Side-chain swaps in a minibinder against a UBC core domain

The starting design is a helical minibinder of 93 residues that rests its first, third and fourth helices against a UBC core domain-containing protein from Protostomia.

Target sequence, possibly one domain of the protein: MSGIALGRLAEERKAWRKDHPFGFVARPTKNPDGTLNLLNWECAIPGKKGTPWEGGLYKLRMLFKEDYPSSPPKCKYIITKLFA

Starting binder: SKKLKKKMKMIFMIIDIMKKVFGGNDDDKDEIDDMKEDLKEAIGNDDLFEKVYKKYYNKFRKKFPGKSMLVDILMGQLKQMLQDYKKEIKKNQ

Modelled complex:
């Protein structure tokens, strides 16, 4: 596992915890031993206020590669019911 | 079809969110629209699509270094929505 990717993602987590837009979620998952898995994040995008999407979340999982930030993360979204 | 309209609405929603998060001026909003059009044009060619995606990903990461996680989240979501849209088109064509 690359120390460059882990170091960068630790910085990204620190920056995110300090400041991020209201309603957005981004957090690392946990390894079986209880430590953070910085290569695997649960994320969510809030529904826009004043639209049919209000109150909805668009959840996704981000899978970071060992060469991050050289490669974008692979994203797999969790199926979320869309509000009409 | 009904499914295609829903998927396009989701894509427009993500584009609108990107414009609010990154679009501090008209030039930034125009670039987000350019990205959307370039990705749509490339959607029929997987290798080109990935190349265009990585180009804009790297550009936005450099342009908005304080918002790198937001770039990851929003562009990742946009990519998945566009790929789902492509699959739905192939089902109906």
């Amino acid at each position: 596992m690359s120390g460059i990717a882990l170091g960068r993602l630790a910085e990204e987590r620190k920056a995110w915890r300090k400041d991020h837009p209201f309603g957005f979620v981004a957090r690392p998952t946990k390894n079986p031993d209880g430590t953070l898995n910085l290569l695997n994040w649960e994320c969510a995008i809030p529904g826009k206020k004043g639209t049919p999407w209000e109150g909805g979340l668009y959840k996704l999982r981000m899978l970071f590669k060992e060469d991050y930030p050289s490669s974008p993360p692979k994203c797999k979204y969790i199926i979320t019911k869309l509000f009409a | 079809s009904k499914k295609l309209k829903k998927k396009m609405k989701m894509i427009f929603m993500i584009i609108d969110i990107m414009k609010k998060v990154f679009g501090g001026n008209d030039d930034d909003k125009d670039e987000i629209d350019d990205m959307k059009e370039d990705l749509k044009e490339a959607i029929g060619n997987d290798d080109l699509f990935e190349k265009v995606y990585k180009k804009y990903y790297n550009k936005f990461r450099k342009k908005f270094p304080g918002k790198s996680m937001l770039v990851d989240i929003l562009m990742g979501q946009l990519k998945q929505m566009l790929q789902d849209y492509k699959k739905e088109i192939k089902k109906n064509q």

On helix 4, binder M69, L70 and I73 gather around target W16, while binder Q77 lies against target I45 and Y58. Helix 1 runs past target K48, W53 and Y58, and helix 3 covers target Y68, P72 and P73. All structures and binding effects here are computed, and it would take experiments to confirm them.

Every swap is made in the binder. Each mutant is built from and compared with the parent sequence, meaning the best design so far.

Problem: What happens when M10E and I14D put two acids on helix 1?

Solution: Predicted affinity holds about level, so the parent sequence stays. Binder position 10 leaves target Y58 and L82 for W53, and position 14 lets go of target I45. Binder M13 and I17 pick up target Y58 and F24, respectively, which may compensate.

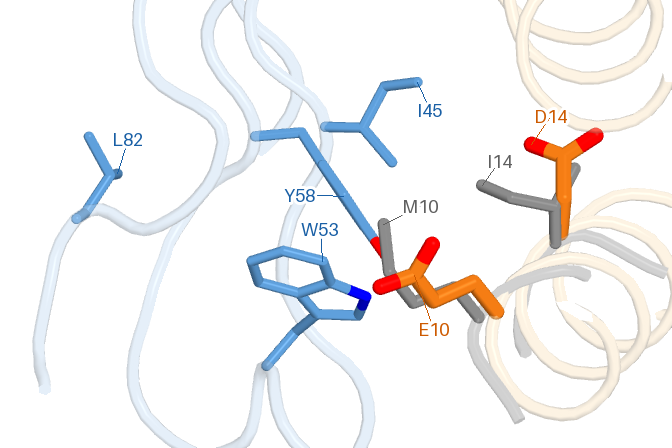
M10E and I14D near target I45, W53, Y58 and L82, with old side chains gray, new ones orange and target residues blue. Dashes in these pictures mark polar contacts in a single prediction; the text counts only contacts that most of the models share.

Problem: How does the binder fare with the smaller side chains of Y57L and Q77A?

Solution: Computed binding hardly moves, and neither swap is kept. Binder L57 holds target P72 but loses P73, while A77 gives up target Y58 and only grazes I45. The original side chains may contribute little through those lost contacts.

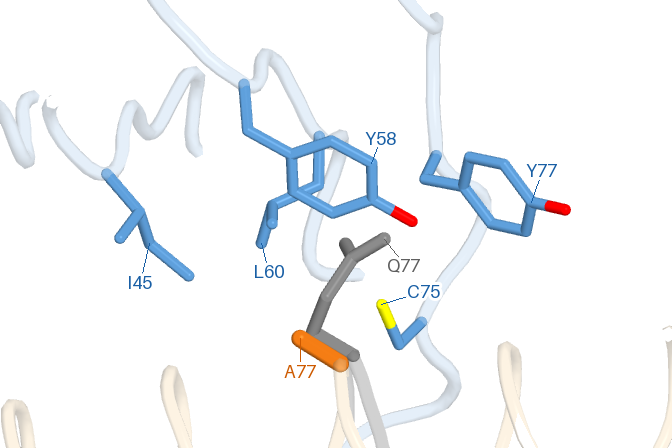
Q77A among target I45, Y58, L60 and C75.

Problem: What do M10Q, K20D and V21N do together?

Solution: They are predicted to boost binding, and this mutant becomes the parent sequence. Binder K20 sat near the like charge of target K48, whereas D20 forms a salt bridge with it. Binder Q10 trades packing against target Y58 and L82 for a hydrogen bond to Y58 and contact with W53. Binder position 21 remains marginal. The charge reversal is a plausible cause, but it is not tested alone.

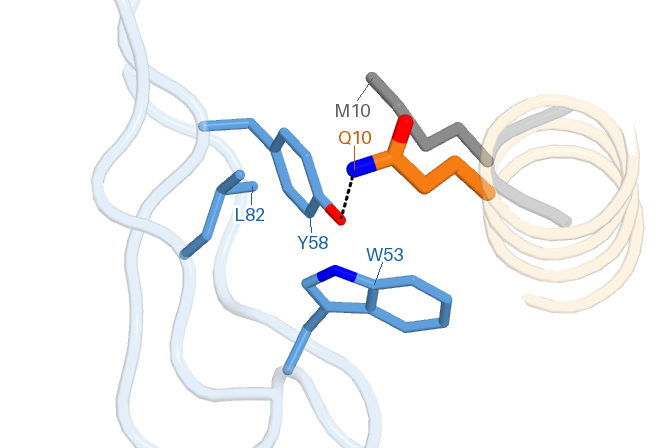
M10Q beside target W53, Y58 and L82.

Problem: What follows from M13G, I17G and K54E?

Solution: Predicted affinity falls sharply, and the mutant is dropped. Binder M13 spanned target G47, K48, T51, W53 and Y58, and binder I17 leaned on K48; neither glycine keeps a steady contact. Binder position 54 also loses its hydrogen bond to the backbone of target S70. Lost packing and glycine's tendency to loosen helices may both matter.

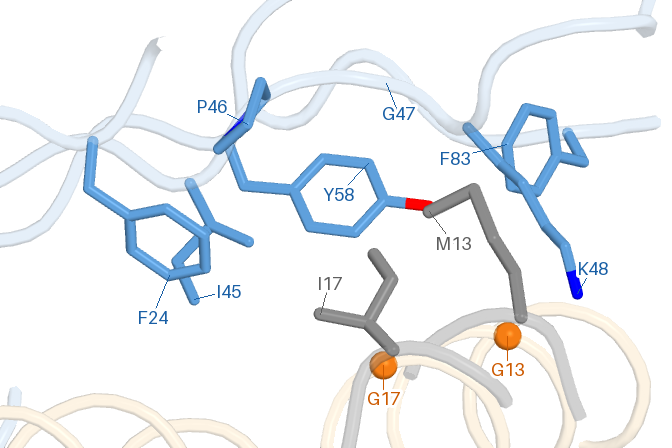
M13G and I17G facing target I45, G47, K48 and Y58.

Problem: Do K6Y, D16Q and D84W change the picture?

Solution: The set is computed to be roughly neutral and is left behind. Binder Y6 lies against target W53 and hydrogen bonds to it, where lysine only brushed it. Binder Q16 stays on target K48, and binder W84 finds target I78. Added contacts need not raise predicted affinity.

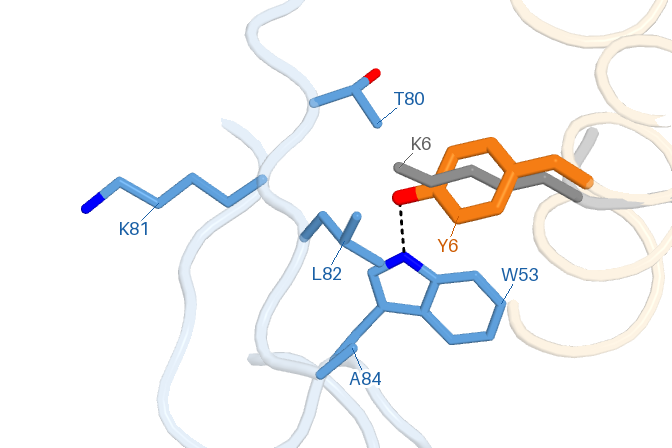
K6Y near target W53, K81 and L82.

Problem: What does a branched side chain on helix 4, M69I, do?

Solution: Computed binding is about the same, so methionine stays. Isoleucine preserves contact with target E12, W16 and W41 but, being shorter, no longer reaches F64. This parent sequence appears to tolerate the loss.

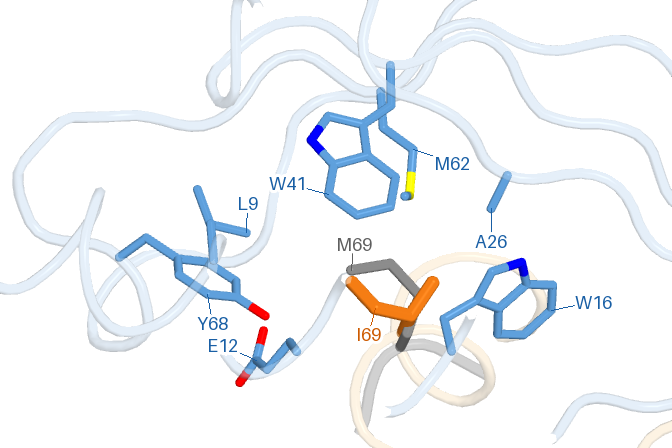
M69I amid target E12, W16 and W41.

Problem: And the opposite exchange on helix 1, I14M?

Solution: Predicted affinity rises, and M14 joins the parent sequence. It retains target I45 and extends to Y58, while binder I17 also settles against I45. A longer, flexible nonpolar chain probably fits this hydrophobic patch more fully.

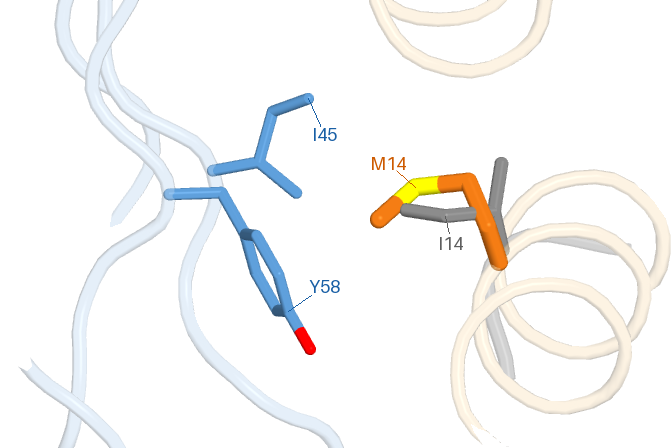
I14M with target I45 and Y58.

Problem: With binder M14 in place, how does M69I fare?

Solution: This time computed binding goes down, and the swap is rejected. Contact with target F64 disappears again, and binder I17 now slips off target I45. That second loss might explain the difference, suggesting that a swap's effect depends on the surrounding sequence.

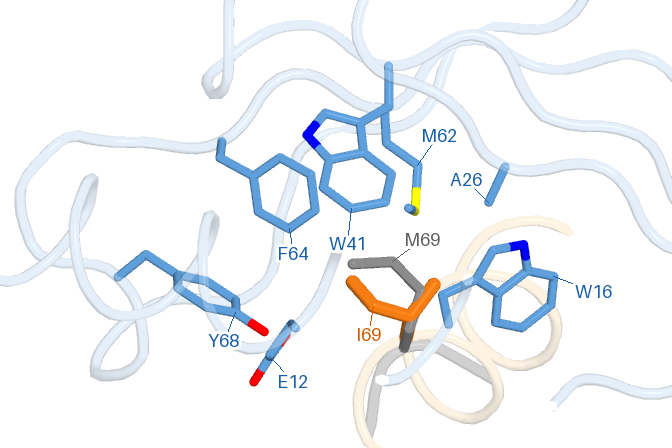
M69I near target E12, W16, W41 and F64.

Problem: What if Q77E turns an amide into an acid?

Solution: The swap is predicted to diminish binding and is discarded. Both side chains lie against target I45 and Y58, so the contacts alone offer no explanation. A likely cost is drawing a charge out of water into largely nonpolar surroundings.

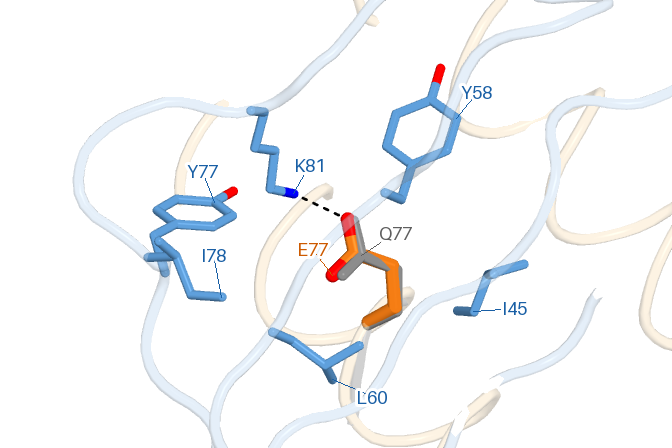
Q77E beside target I45, Y58 and L60.

Problem: What if D72N turns an acid into an amide?

Solution: Predicted affinity is essentially unchanged, and aspartate remains. Asparagine keeps the hydrogen bond to target Y68 and the packing with M62 and P73, and adds F64. Losses elsewhere may offset this, including binder M14 against target Y58 and binder I17 against target I45.

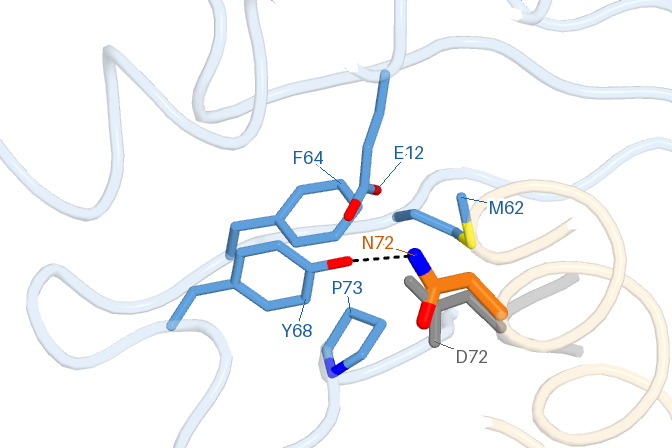
D72N among target M62, F64, Y68 and P73.

Problem: How does the interface respond to an aromatic ring, L70Y?

Solution: Computed binding goes down steeply, so leucine is retained. It nestled among target W16, P21 and F24, whereas tyrosine loses F24 and touches H20 instead. The site seems to suit a compact aliphatic group better than a long ring with a polar tip.

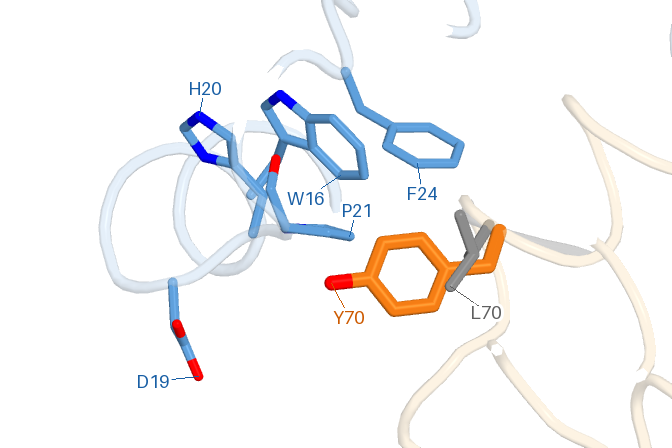
L70Y near target W16, H20, P21 and F24.

Problem: What comes of pairing K9A with I73T?

Solution: The pair is computed to be unfavorable and is not adopted. Binder position 9 still touches target W53. Binder I73 met target W16, C43, I45 and M62, but threonine holds only I45. A smaller, polar residue in this hydrophobic site is the likelier culprit, though both swaps arrive together.

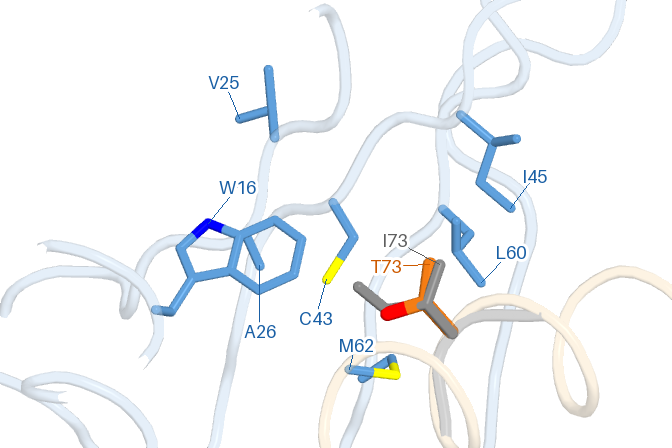
I73T facing target W16, C43, I45 and M62.

Problem: What happens when Q77M and Q80L replace two glutamines with nonpolar residues?

Solution: Computed binding goes up, and both enter the parent sequence. Binder M77 keeps target I45 and Y58 and adds target L60 and Y77. Binder L80 gives up target I78 and a hydrogen bond to the backbone of C75, but lies along target C75, K76 and Y77, with its own backbone hydrogen bonding to Y77. Together they probably cover the nonpolar face of these strands better.

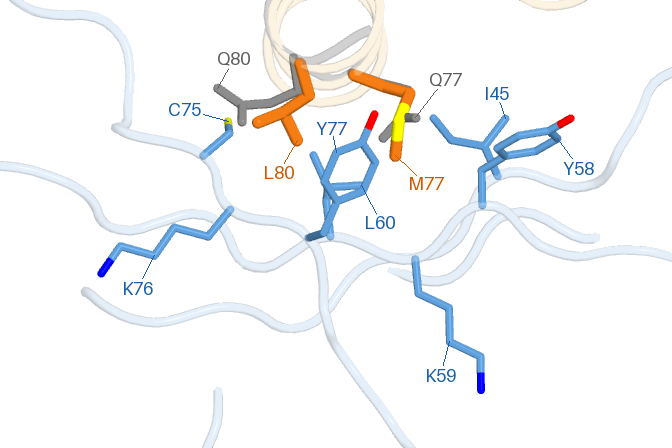
Q77M and Q80L against target I45, Y58, L60, C75, K76 and Y77.

Problem: Where do D20E and L80A take the design?

Solution: Predicted affinity falls, leaving the parent sequence as it is. Binder E20 preserves the salt bridge to target K48. Alanine, however, loses target C75 and K76, and binder D84 loses its hydrogen bond to target Y77. This points toward L80A without isolating it.

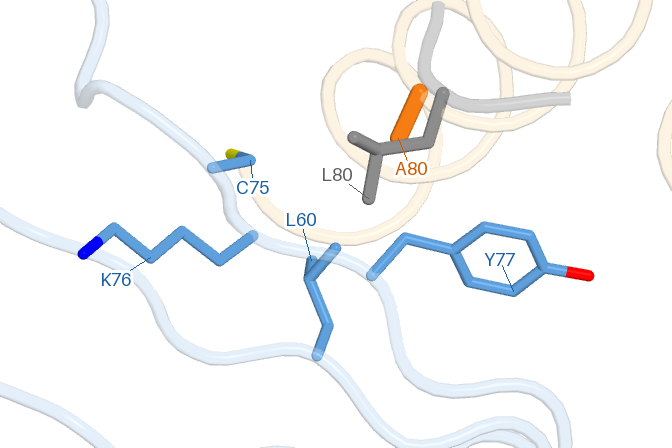
L80A beside target C75, K76 and Y77.

Problem: What about D20M, R61M and L80F?

Solution: This mutant is predicted to diminish binding and is set aside. Binder M61 removes a positive charge near target R8 but forfeits a hydrogen bond to target Y68. Binder M20 cannot form the salt bridge with target K48, and binder F80, despite its size, keeps only target Y77. Any of these losses could contribute.

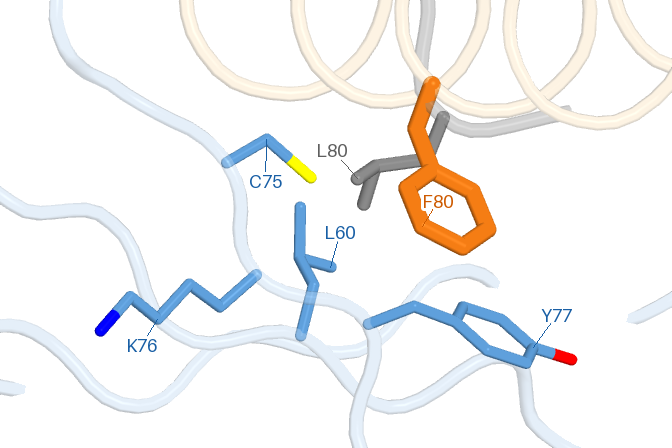
L80F near target L60, C75, K76 and Y77.

Problem: How does M69I behave alongside D26K and I43V?

Solution: Computed binding shows no clear shift, and nothing is carried forward. Binder positions 26 and 43, on helix 2, have no lasting contact with the target before or after. Binder I69 again misses target F64. Binder R61 gains a salt bridge to target E12, but it also did so when M69I was unfavorable, so that alone cannot explain the tolerance.

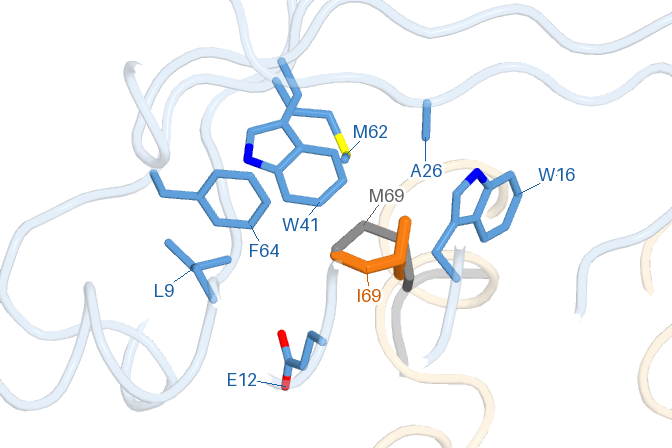
M69I with target E12, W16, W41 and F64.

Problem: What is the effect of M69W, L74V and D84Y?

Solution: The combination is computed to be strongly unfavorable and is dropped. Binder W69 loses target W41 and F64, binder V74 loses target I45, and binder Y84 lacks the hydrogen bond to target Y77. Binder L70 also parts from target W16. Tryptophan may be too bulky to let helix 4 seat properly, although the blame cannot be divided.

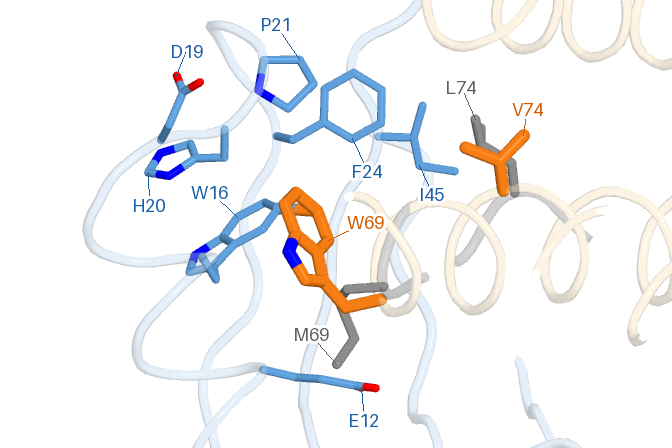
M69W and L74V near target E12, W16, F24 and I45.

Problem: What if K9A is paired with I73M?

Solution: Predicted affinity stays about where it was, and so does the parent sequence. Alanine still meets target W53, and methionine matches isoleucine's contacts with target W16, C43, I45 and M62. This strengthens the inference that threonine caused the earlier decline and that binder position 73 needs nonpolar bulk.

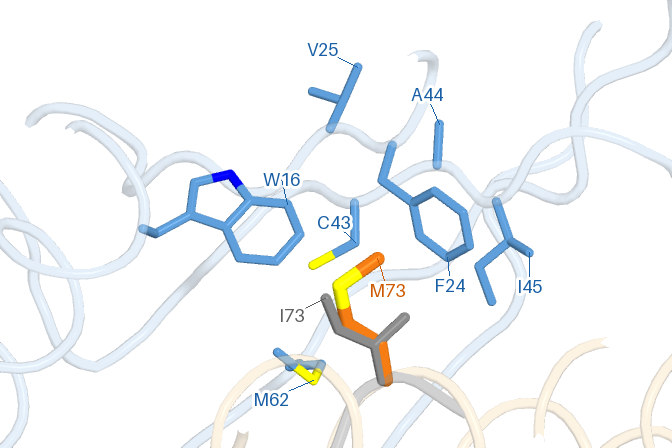
I73M among target W16, C43, I45 and M62.

Problem: How do G23A, M69I and D72N combine?

Solution: They leave computed binding much the same and are not kept. Binder position 23, in a loop, has no stable contact either way. Binder I69 loses target F64 while binder N72 gains it and retains the hydrogen bond to target Y68, so one may cover for the other.

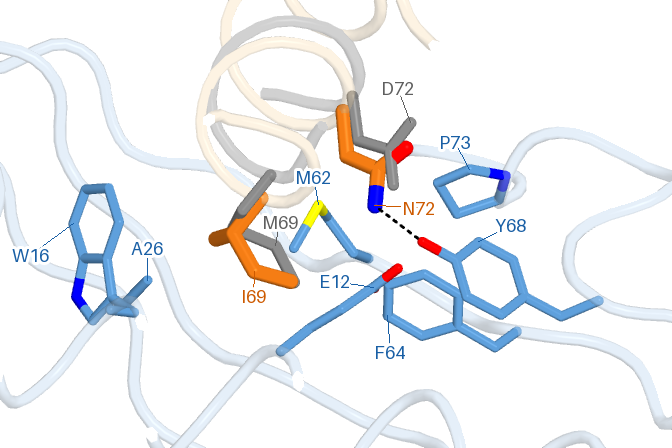
M69I and D72N beside target W16, M62, F64 and Y68.

The best design carries M10Q, I14M, K20D, V21N, Q77M and Q80L. It is predicted to bind far better than the starting design, and its interface is modelled with confidence.

Final binder: SKKLKKKMKQIFMMIDIMKDNFGGNDDDKDEIDDMKEDLKEAIGNDDLFEKVYKKYYNKFRKKFPGKSMLVDILMGMLKLMLQDYKKEIKKNQ

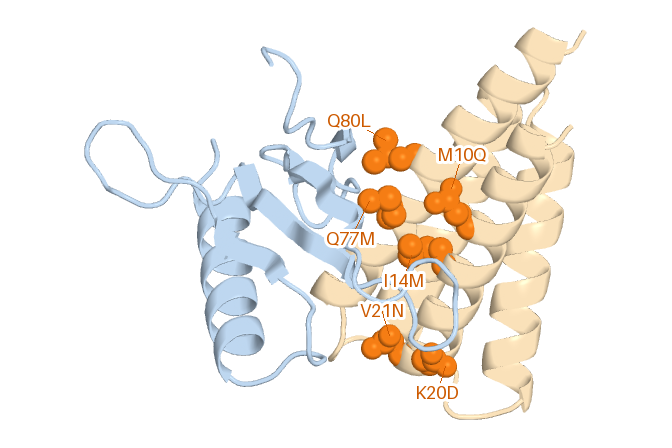
The final complex, with the target pale blue, the binder pale orange and side chains that differ from the start as orange spheres.

What, then, does this target want? The predictions favor a well-fitted nonpolar face on binder helix 4: leucine at 70 against target W16, P21 and F24, and isoleucine or methionine at 73 against target W16, C43, I45 and M62. Methionine at 69 reaches target F64, while isoleucine there is neutral at best. Methionine at 77 and leucine at 80, favored as a pair, extend this face toward target L60, C75 and Y77. At binder position 72, either aspartate or asparagine supplies the hydrogen bond to target Y68.

On helix 1, the predictions favor methionine at 14 over target I45 and Y58. Evidence from combined swaps also supports substantial nonpolar side chains at 13 and 17, glutamine at 10 by target Y58, and an acid at 20 opposite target K48. They argue against tyrosine at binder position 70 and glutamate at 77 and, less directly, against glycines at 13 and 17, tryptophan at 69, threonine at 73, and alanine or phenylalanine at 80.